Mutations in a minibinder against peptidyl-prolyl cis-trans isomerase-like 1

The target was peptidyl-prolyl cis-trans isomerase-like 1, with this sequence: MATDVAFDTSMGSFTVELYNSHAPKTCKNFATLAQRGYYNNVIFHRIIPNFMVQTGDPTGTGRGGSSIYGEKFEDEIRADLKHTGAGILSMANSGPNTNGSQFFVTLAPTPWLDGKHTIFGRVKSGMRVIQRMGLVKTNGEDRPVDEVKIIRARVVEEGEE

The starting binder had this sequence: MSDEEYEKQLEVLFVLLLKYFKNDFKKGSKDKGIYMDEEDVKNMIKIYFEYEKIYSERTGKSNSSRTSFVKNVLKELQ

All structures and binding effects described here were predicted by computation, and none was measured.

Round 1. K8→N/Q9→L/K30→M changed binder residues that touched target N50, W112 and R63, respectively; Q9 also hydrogen-bonded to the target's P109 backbone. The variant was predicted to be a weaker hit than the starting design, which remained the current lead. Each new side chain kept its packing partner, but leucine could not make the hydrogen bond. That loss may have contributed, although no mutation was isolated.

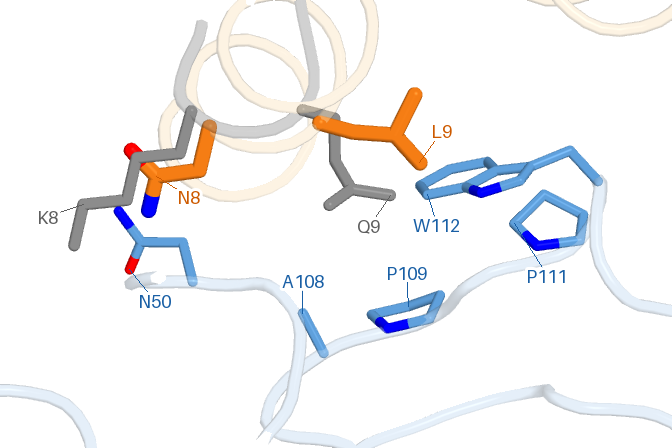
Q9→L and K8→N near target N50, P109 and W112, with old side chains in gray, new ones in orange and target residues in blue. Dashes in these pictures mark polar contacts in a single prediction; the text goes by what most predictions agree on, which may be fewer bonds.

Round 2. L16→F/F25→M/G33→S altered a helix 1 leucine lying against target F51 and W112, a loop residue grazing target R46, and a glycine paired backbone to backbone with target N93. The modelled hold on the target became much looser. S33 kept the backbone bond, but F16 lost W112 and M25 found no lasting partner. A poorer fit at position 16 was one possible cause.

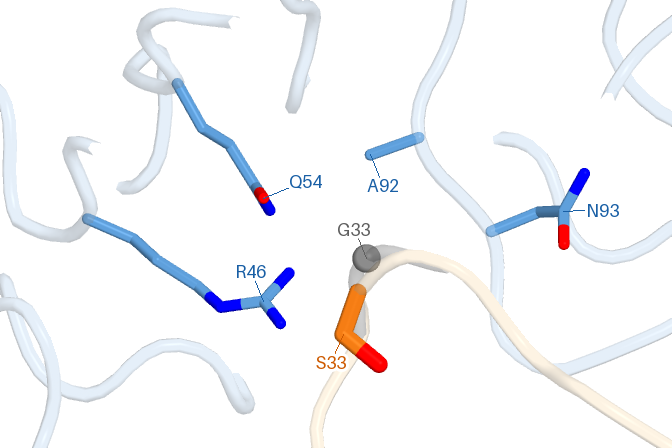
G33→S with target R46, Q54, A92 and N93.

Round 3. L16→Y changed the same leucine on its own. Carrying it, the binder was expected to be far weaker than the current lead. Y16 touched target F51 but not W112, and the salt bridge from binder D31 to target R46 disappeared. A large, rigid ring probably fitted this aromatic surface less well than leucine.

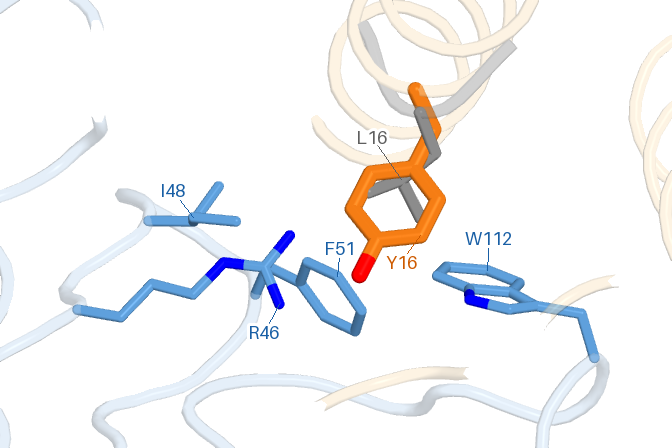
L16→Y with target I48, F51 and W112.

Round 4. V12→S replaced a helix 1 valine nestled against target N50, F51 and W112. This variant was predicted to bind much more loosely. S12 reached only N50, and the binder's loop lost its bonds to target R46. A small polar side chain presumably could not cover the aromatic rings as valine had.

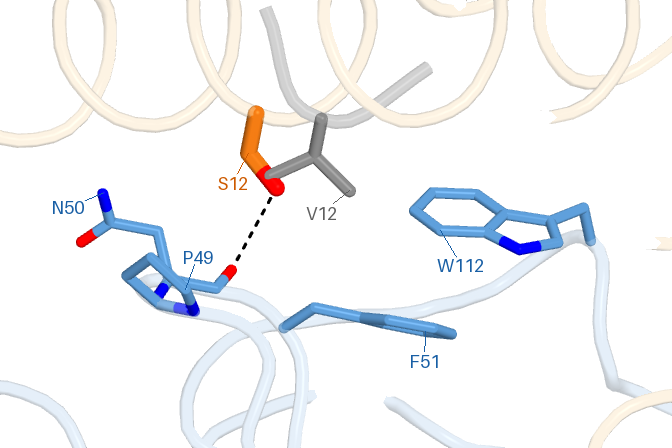
V12→S with target N50, F51 and W112.

Round 5. K8→S shortened the lysine resting on target N50. The computed result was essentially no change from the current lead, which was retained. S8 only brushed N50, suggesting that this contact contributed little.

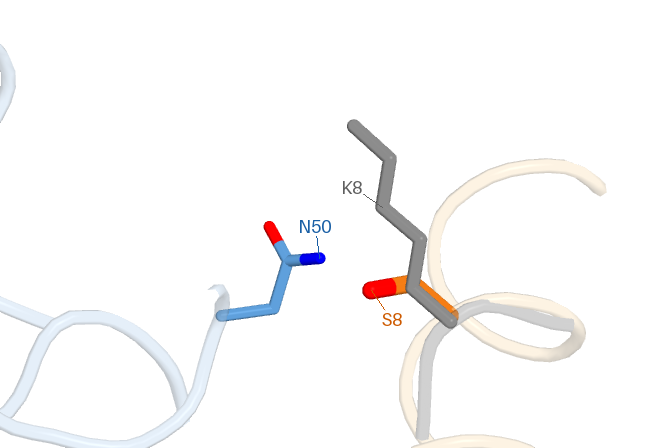
K8→S with target N50.

Round 6. S29→D/K30→E/I47→T changed loop residues that grazed target S94 and lay on target R63, along with a helix 2 isoleucine against target P111 and W112. The variant was a weaker predicted hit than the current lead. D29 had no stable contact, E30 made only glancing ones, and T47 kept W112 but lost P111. Reduced nonpolar packing and a disturbed loop were both plausible causes.

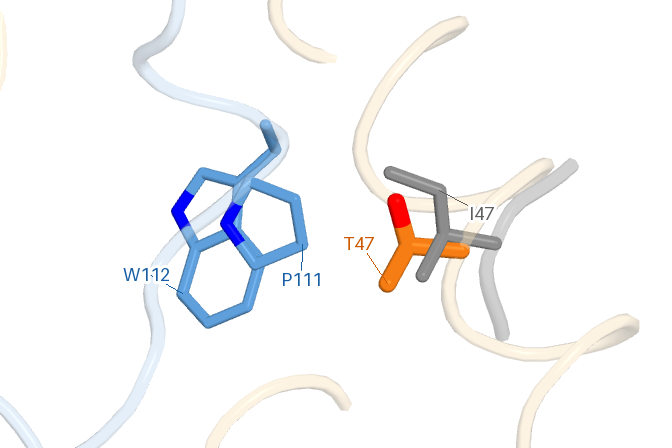
I47→T with target P111 and W112.

Round 7. L13→F enlarged a helix 1 residue packed against target W112. The predicted grip on the target was much looser. F13 still touched W112, and the binder's loop gained contacts with target S94 and P96, but D31 and K32 lost their bonds to target R46. The larger ring may have shifted the binder's seating, though the contacts did not clearly explain so large a loss.

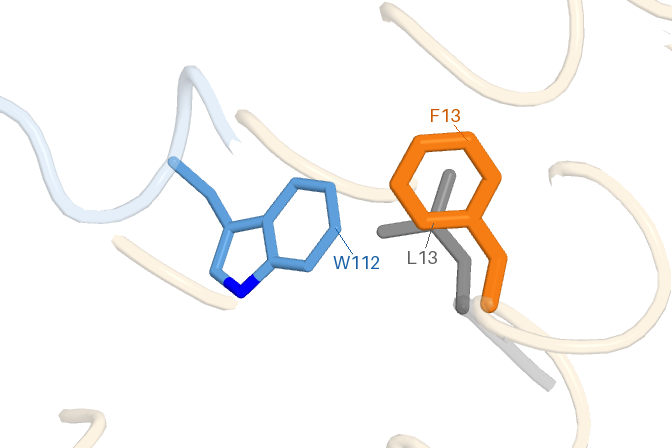
L13→F with target W112.

Round 8. K32→N replaced a loop lysine whose backbone hydrogen-bonded to target R46, Q54 and G62, and whose side chain lay on target N93 and bonded to the target's T98 backbone. With asparagine, the binder was expected to be about as strong as the current lead, and the mutation was not adopted. Only the backbone bonds to R46 and Q54 remained, implying that the lysine side chain was dispensable.

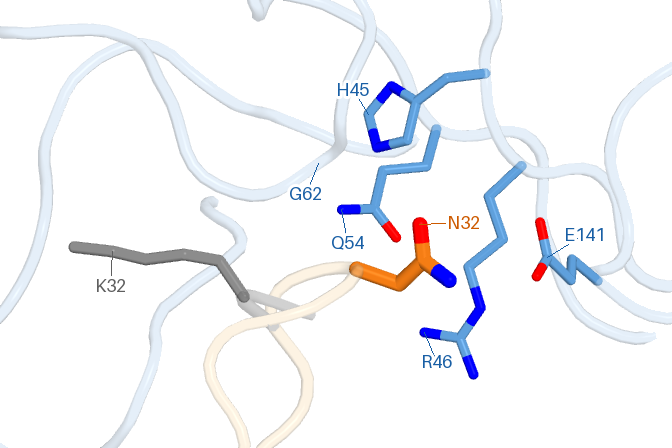
K32→N with target R46, Q54 and G62, the old binder overlaid on the new pose.

Round 9. Q9→G/I34→V/Y35→I trimmed the glutamine at target P109 and W112, the isoleucine on target F51 and L113, and the tyrosine on target S94 and G95. The variant was modelled as binding more loosely. G9 lost its contacts, V34 kept both partners and I35 retained only S94, while binder D31 switched from target R46 to R63. Smaller side chains probably covered less surface, and glycine may also have destabilized helix 1.

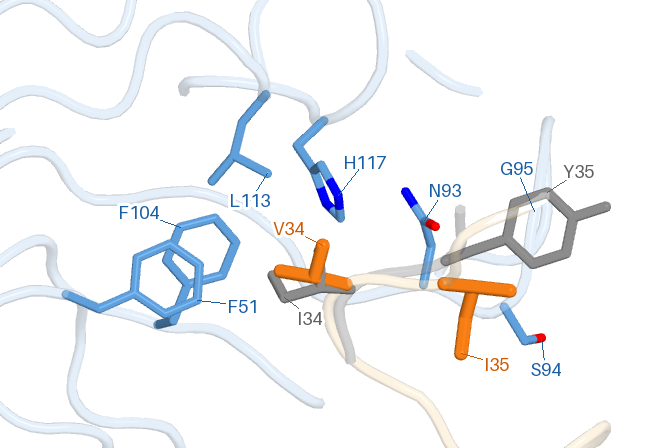
I34→V and Y35→I with target F51, S94, G95 and L113.

Round 10. K32→I put a branched nonpolar residue in place of the lysine that reached target N93 and T98. The prediction showed no real change from the current lead, which stayed in place. I32 kept backbone bonds to target Q54 and G62 and packed against R63, A92, N93 and Q102. As with asparagine, the backbone seemed to matter more than the side chain.

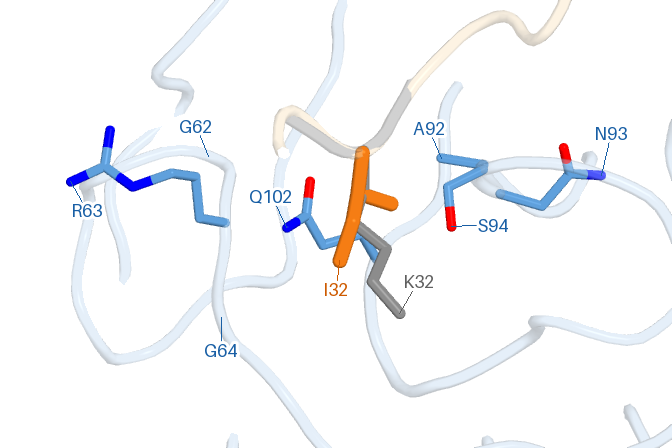
K32→I with target G62, R63, A92, N93 and Q102.

Round 11. I34→F changed the loop isoleucine lying against target F51 and L113. The variant was predicted to be a stronger hit and became the current lead. F34 kept both contacts and also reached target M52 and F104. The ring probably filled a hydrophobic pocket that isoleucine had only partly occupied.

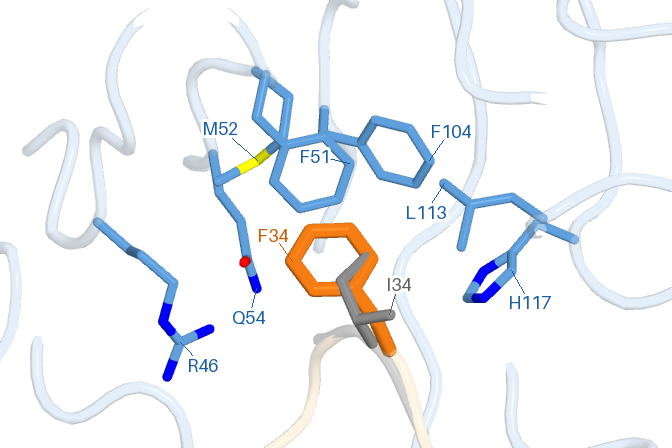
I34→F with target F51, M52, F104 and L113.

Round 12. V12→P/L16→F/I47→A altered residues that all touched target W112, with V12 and L16 also on F51 and I47 on P111. The computed hold became much looser. P12 retained only target N50 and A47 lost its contacts, although F16 met target F51, W112 and L113. Lost packing and a proline inside helix 1 were likely contributors, but their effects could not be separated from that of F16.

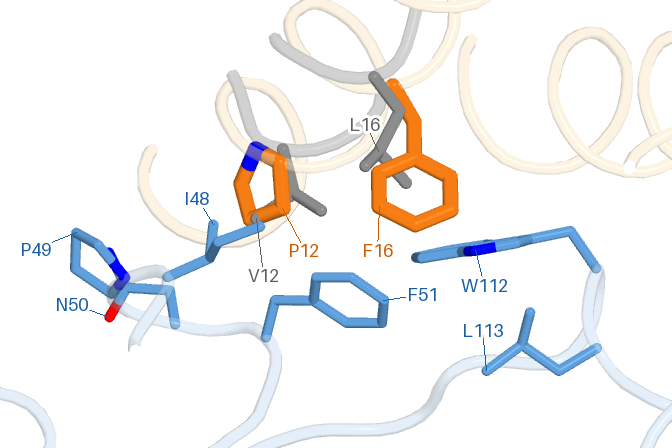
V12→P and L16→F with target N50, F51, W112 and L113.

Round 13. K8→T/V12→F/Y35→S changed the lysine on target N50, the valine on target N50, F51 and W112, and the tyrosine now spanning target S94 to P96. Carrying these, the binder was expected to be far weaker than the current lead. T8 kept N50, F12 touched only the aromatic residues, and S35 merely skimmed the target. Binder Q9 also lost its bond to target P109. Crowding at position 12 or lost coverage at 35 may have been responsible.

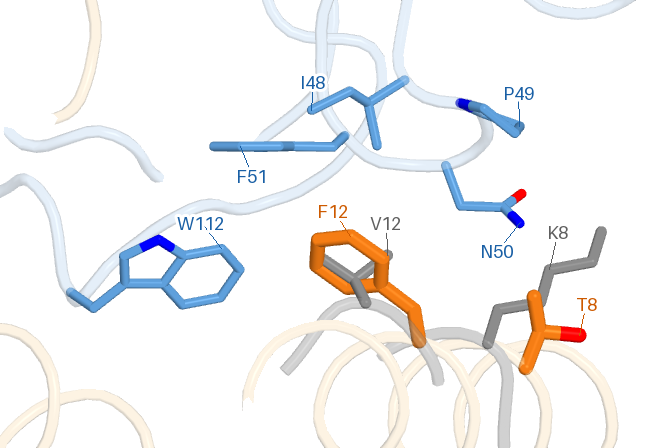
V12→F and K8→T with target N50, F51 and W112.

Round 14. V12→M/K19→H/F34→K replaced the same valine, a lysine salt-bridged to target D142, and the phenylalanine in the pocket. The variant was predicted to bind much more loosely. The binder shifted on the target, M12 lost F51, and H19 hydrogen-bonded to D142. K34 lay outside the pocket, by target T61 and G62 and near the like charge of R63. A charged residue was probably unsuited to the pocket, though it was not tested alone.

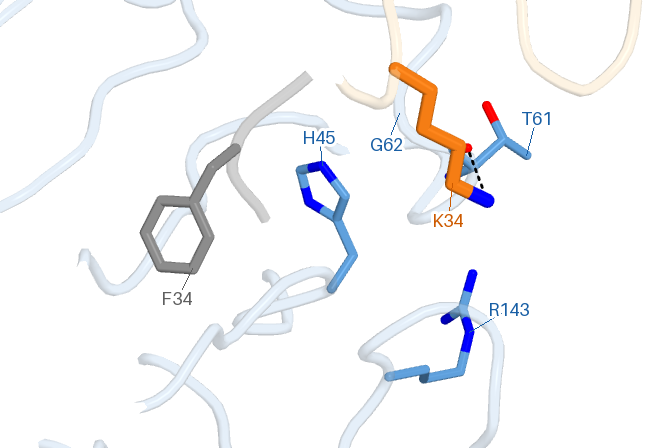
F34→K with target T61 and G62, the old binder overlaid on the new pose.

Round 15. K8→N/M36→F/S65→E changed the lysine on target N50, plus a loop methionine and a helix 3 serine that both lacked persistent target contacts. The combination was a predicted improvement and became the current lead. N8 stayed on N50, E65 made no lasting contact, F36 packed against target W112 and L113, and binder F34 now also touched target H117. The added aromatic packing was a plausible explanation, but no variant isolated it.

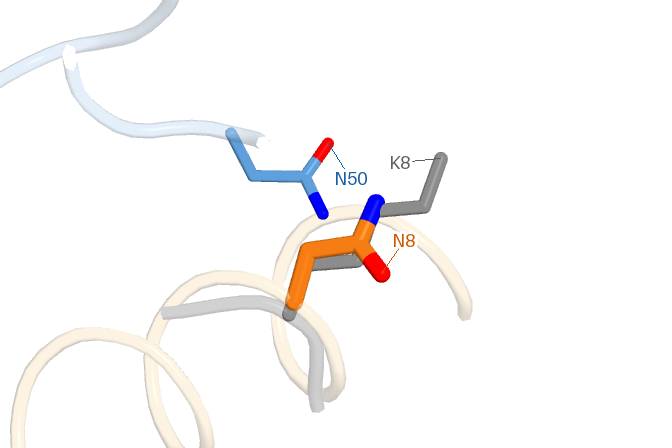
K8→N with target N50.

Round 16. K32→S shortened the lysine reaching target N93 and T98. The variant was predicted to be a hit comparable to the current lead and was not kept. S32 preserved the backbone bonds to target R46, Q54 and G62 and hydrogen-bonded to the N93 backbone, again suggesting a tolerant position.

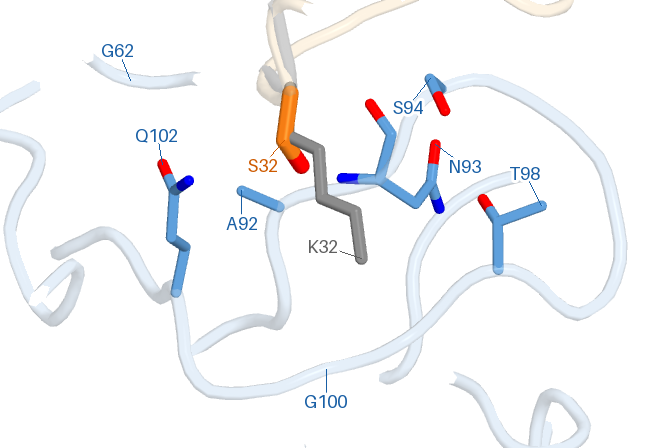
K32→S with target G62, N93 and T98.

Round 17. D24→G removed a loop side chain with no sustained target contact. The modelled hold was neither tighter nor looser, so the current lead stood. G24 likewise stayed clear of the target, and neighboring F25 lost its packing on target R46, apparently at little cost.

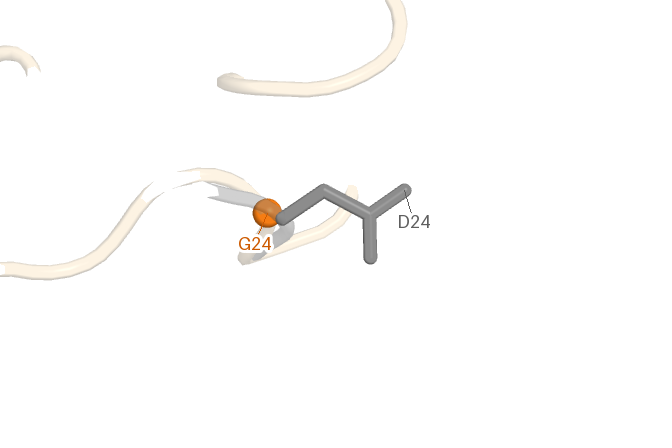
D24→G, with no target residue close enough to be drawn.

Round 18. K30→M changed the loop lysine lying along target R63. With methionine, the binder was expected to be no different in strength, and the current lead was retained. M30 also packed on R63, while binder Y35 lost target P96. The lysine's charge therefore seemed unnecessary, and this mutation was an unlikely cause of the decline in round 1.

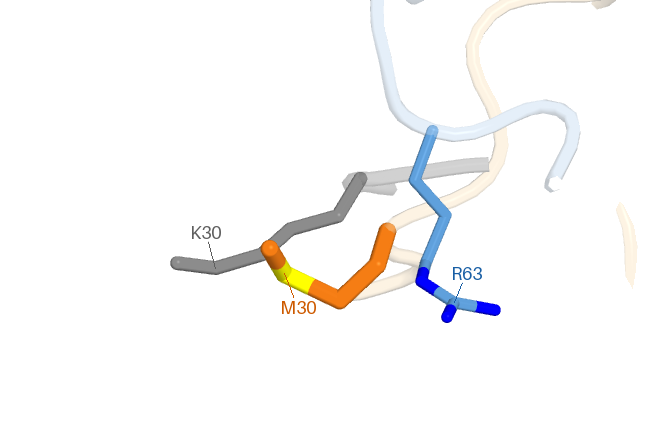
K30→M with target R63.

Round 19. K30→D/F34→Y/Y35→T changed that lysine, the pocket phenylalanine, and the tyrosine now touching target N93 to P96 and K116. The variant was predicted to bind much more loosely than the current lead. D30 formed a salt bridge with target K72, Y34 left the pocket for target R46, and T35 kept only target S94. The pocket may have disfavored a buried hydroxyl, although the other mutations could also have displaced the loop.

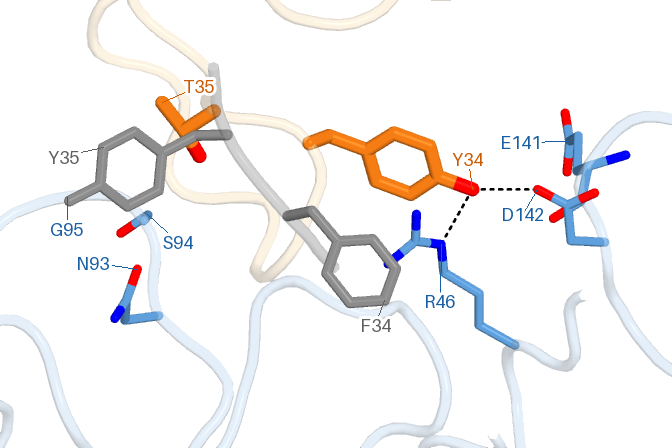
F34→Y and Y35→T with target R46, S94 and G95, the old binder overlaid on the new pose.

The best design overall came from round 15 and carried K8→N/I34→F/M36→F/S65→E. It was predicted to bind better than the starting design, and its interface was modelled with confidence.

Final sequence: MSDEEYENQLEVLFVLLLKYFKNDFKKGSKDKGFYFDEEDVKNMIKIYFEYEKIYSERTGKSNSERTSFVKNVLKELQ

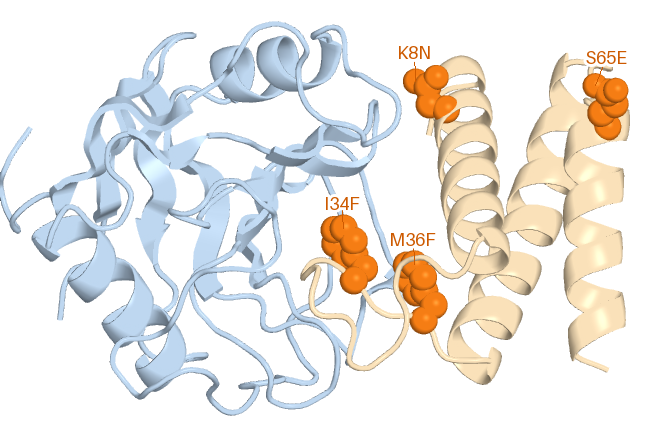
The final complex, with the target in pale blue, the binder in pale orange and side chains that differ from the start as orange spheres.

The predictions favored a binder that covered two adjoining hydrophobic sites. In the pocket lined by target F51, M52, F104, L113 and H117, they favored phenylalanine at binder position 34. Against target F51 and W112, they favored the moderately sized aliphatic V12 and L16, with L13 also on W112. Binder F36, M44 and I47 extended the packing around W112, although their individual contributions were not established.

Around this core, the favored design kept binder Q9 bonded to the target's P109 backbone, Y35 along target N93 to P96, and the backbone of residues 32 and 33 bonded to target R46, Q54, G62 and N93. Salt bridges joined binder K19, D31 and D40 to target D142, R46 and K116, respectively, but were not tested individually. Binder positions 8, 24, 30 and 32 tolerated the single mutations tried. The predictions argued against serine at 12, phenylalanine at 13 and tyrosine at 16. On the less direct evidence of combined mutations, they also disfavored proline or bulky residues at 12, lysine or tyrosine at 34, and smaller side chains at 35 and 47.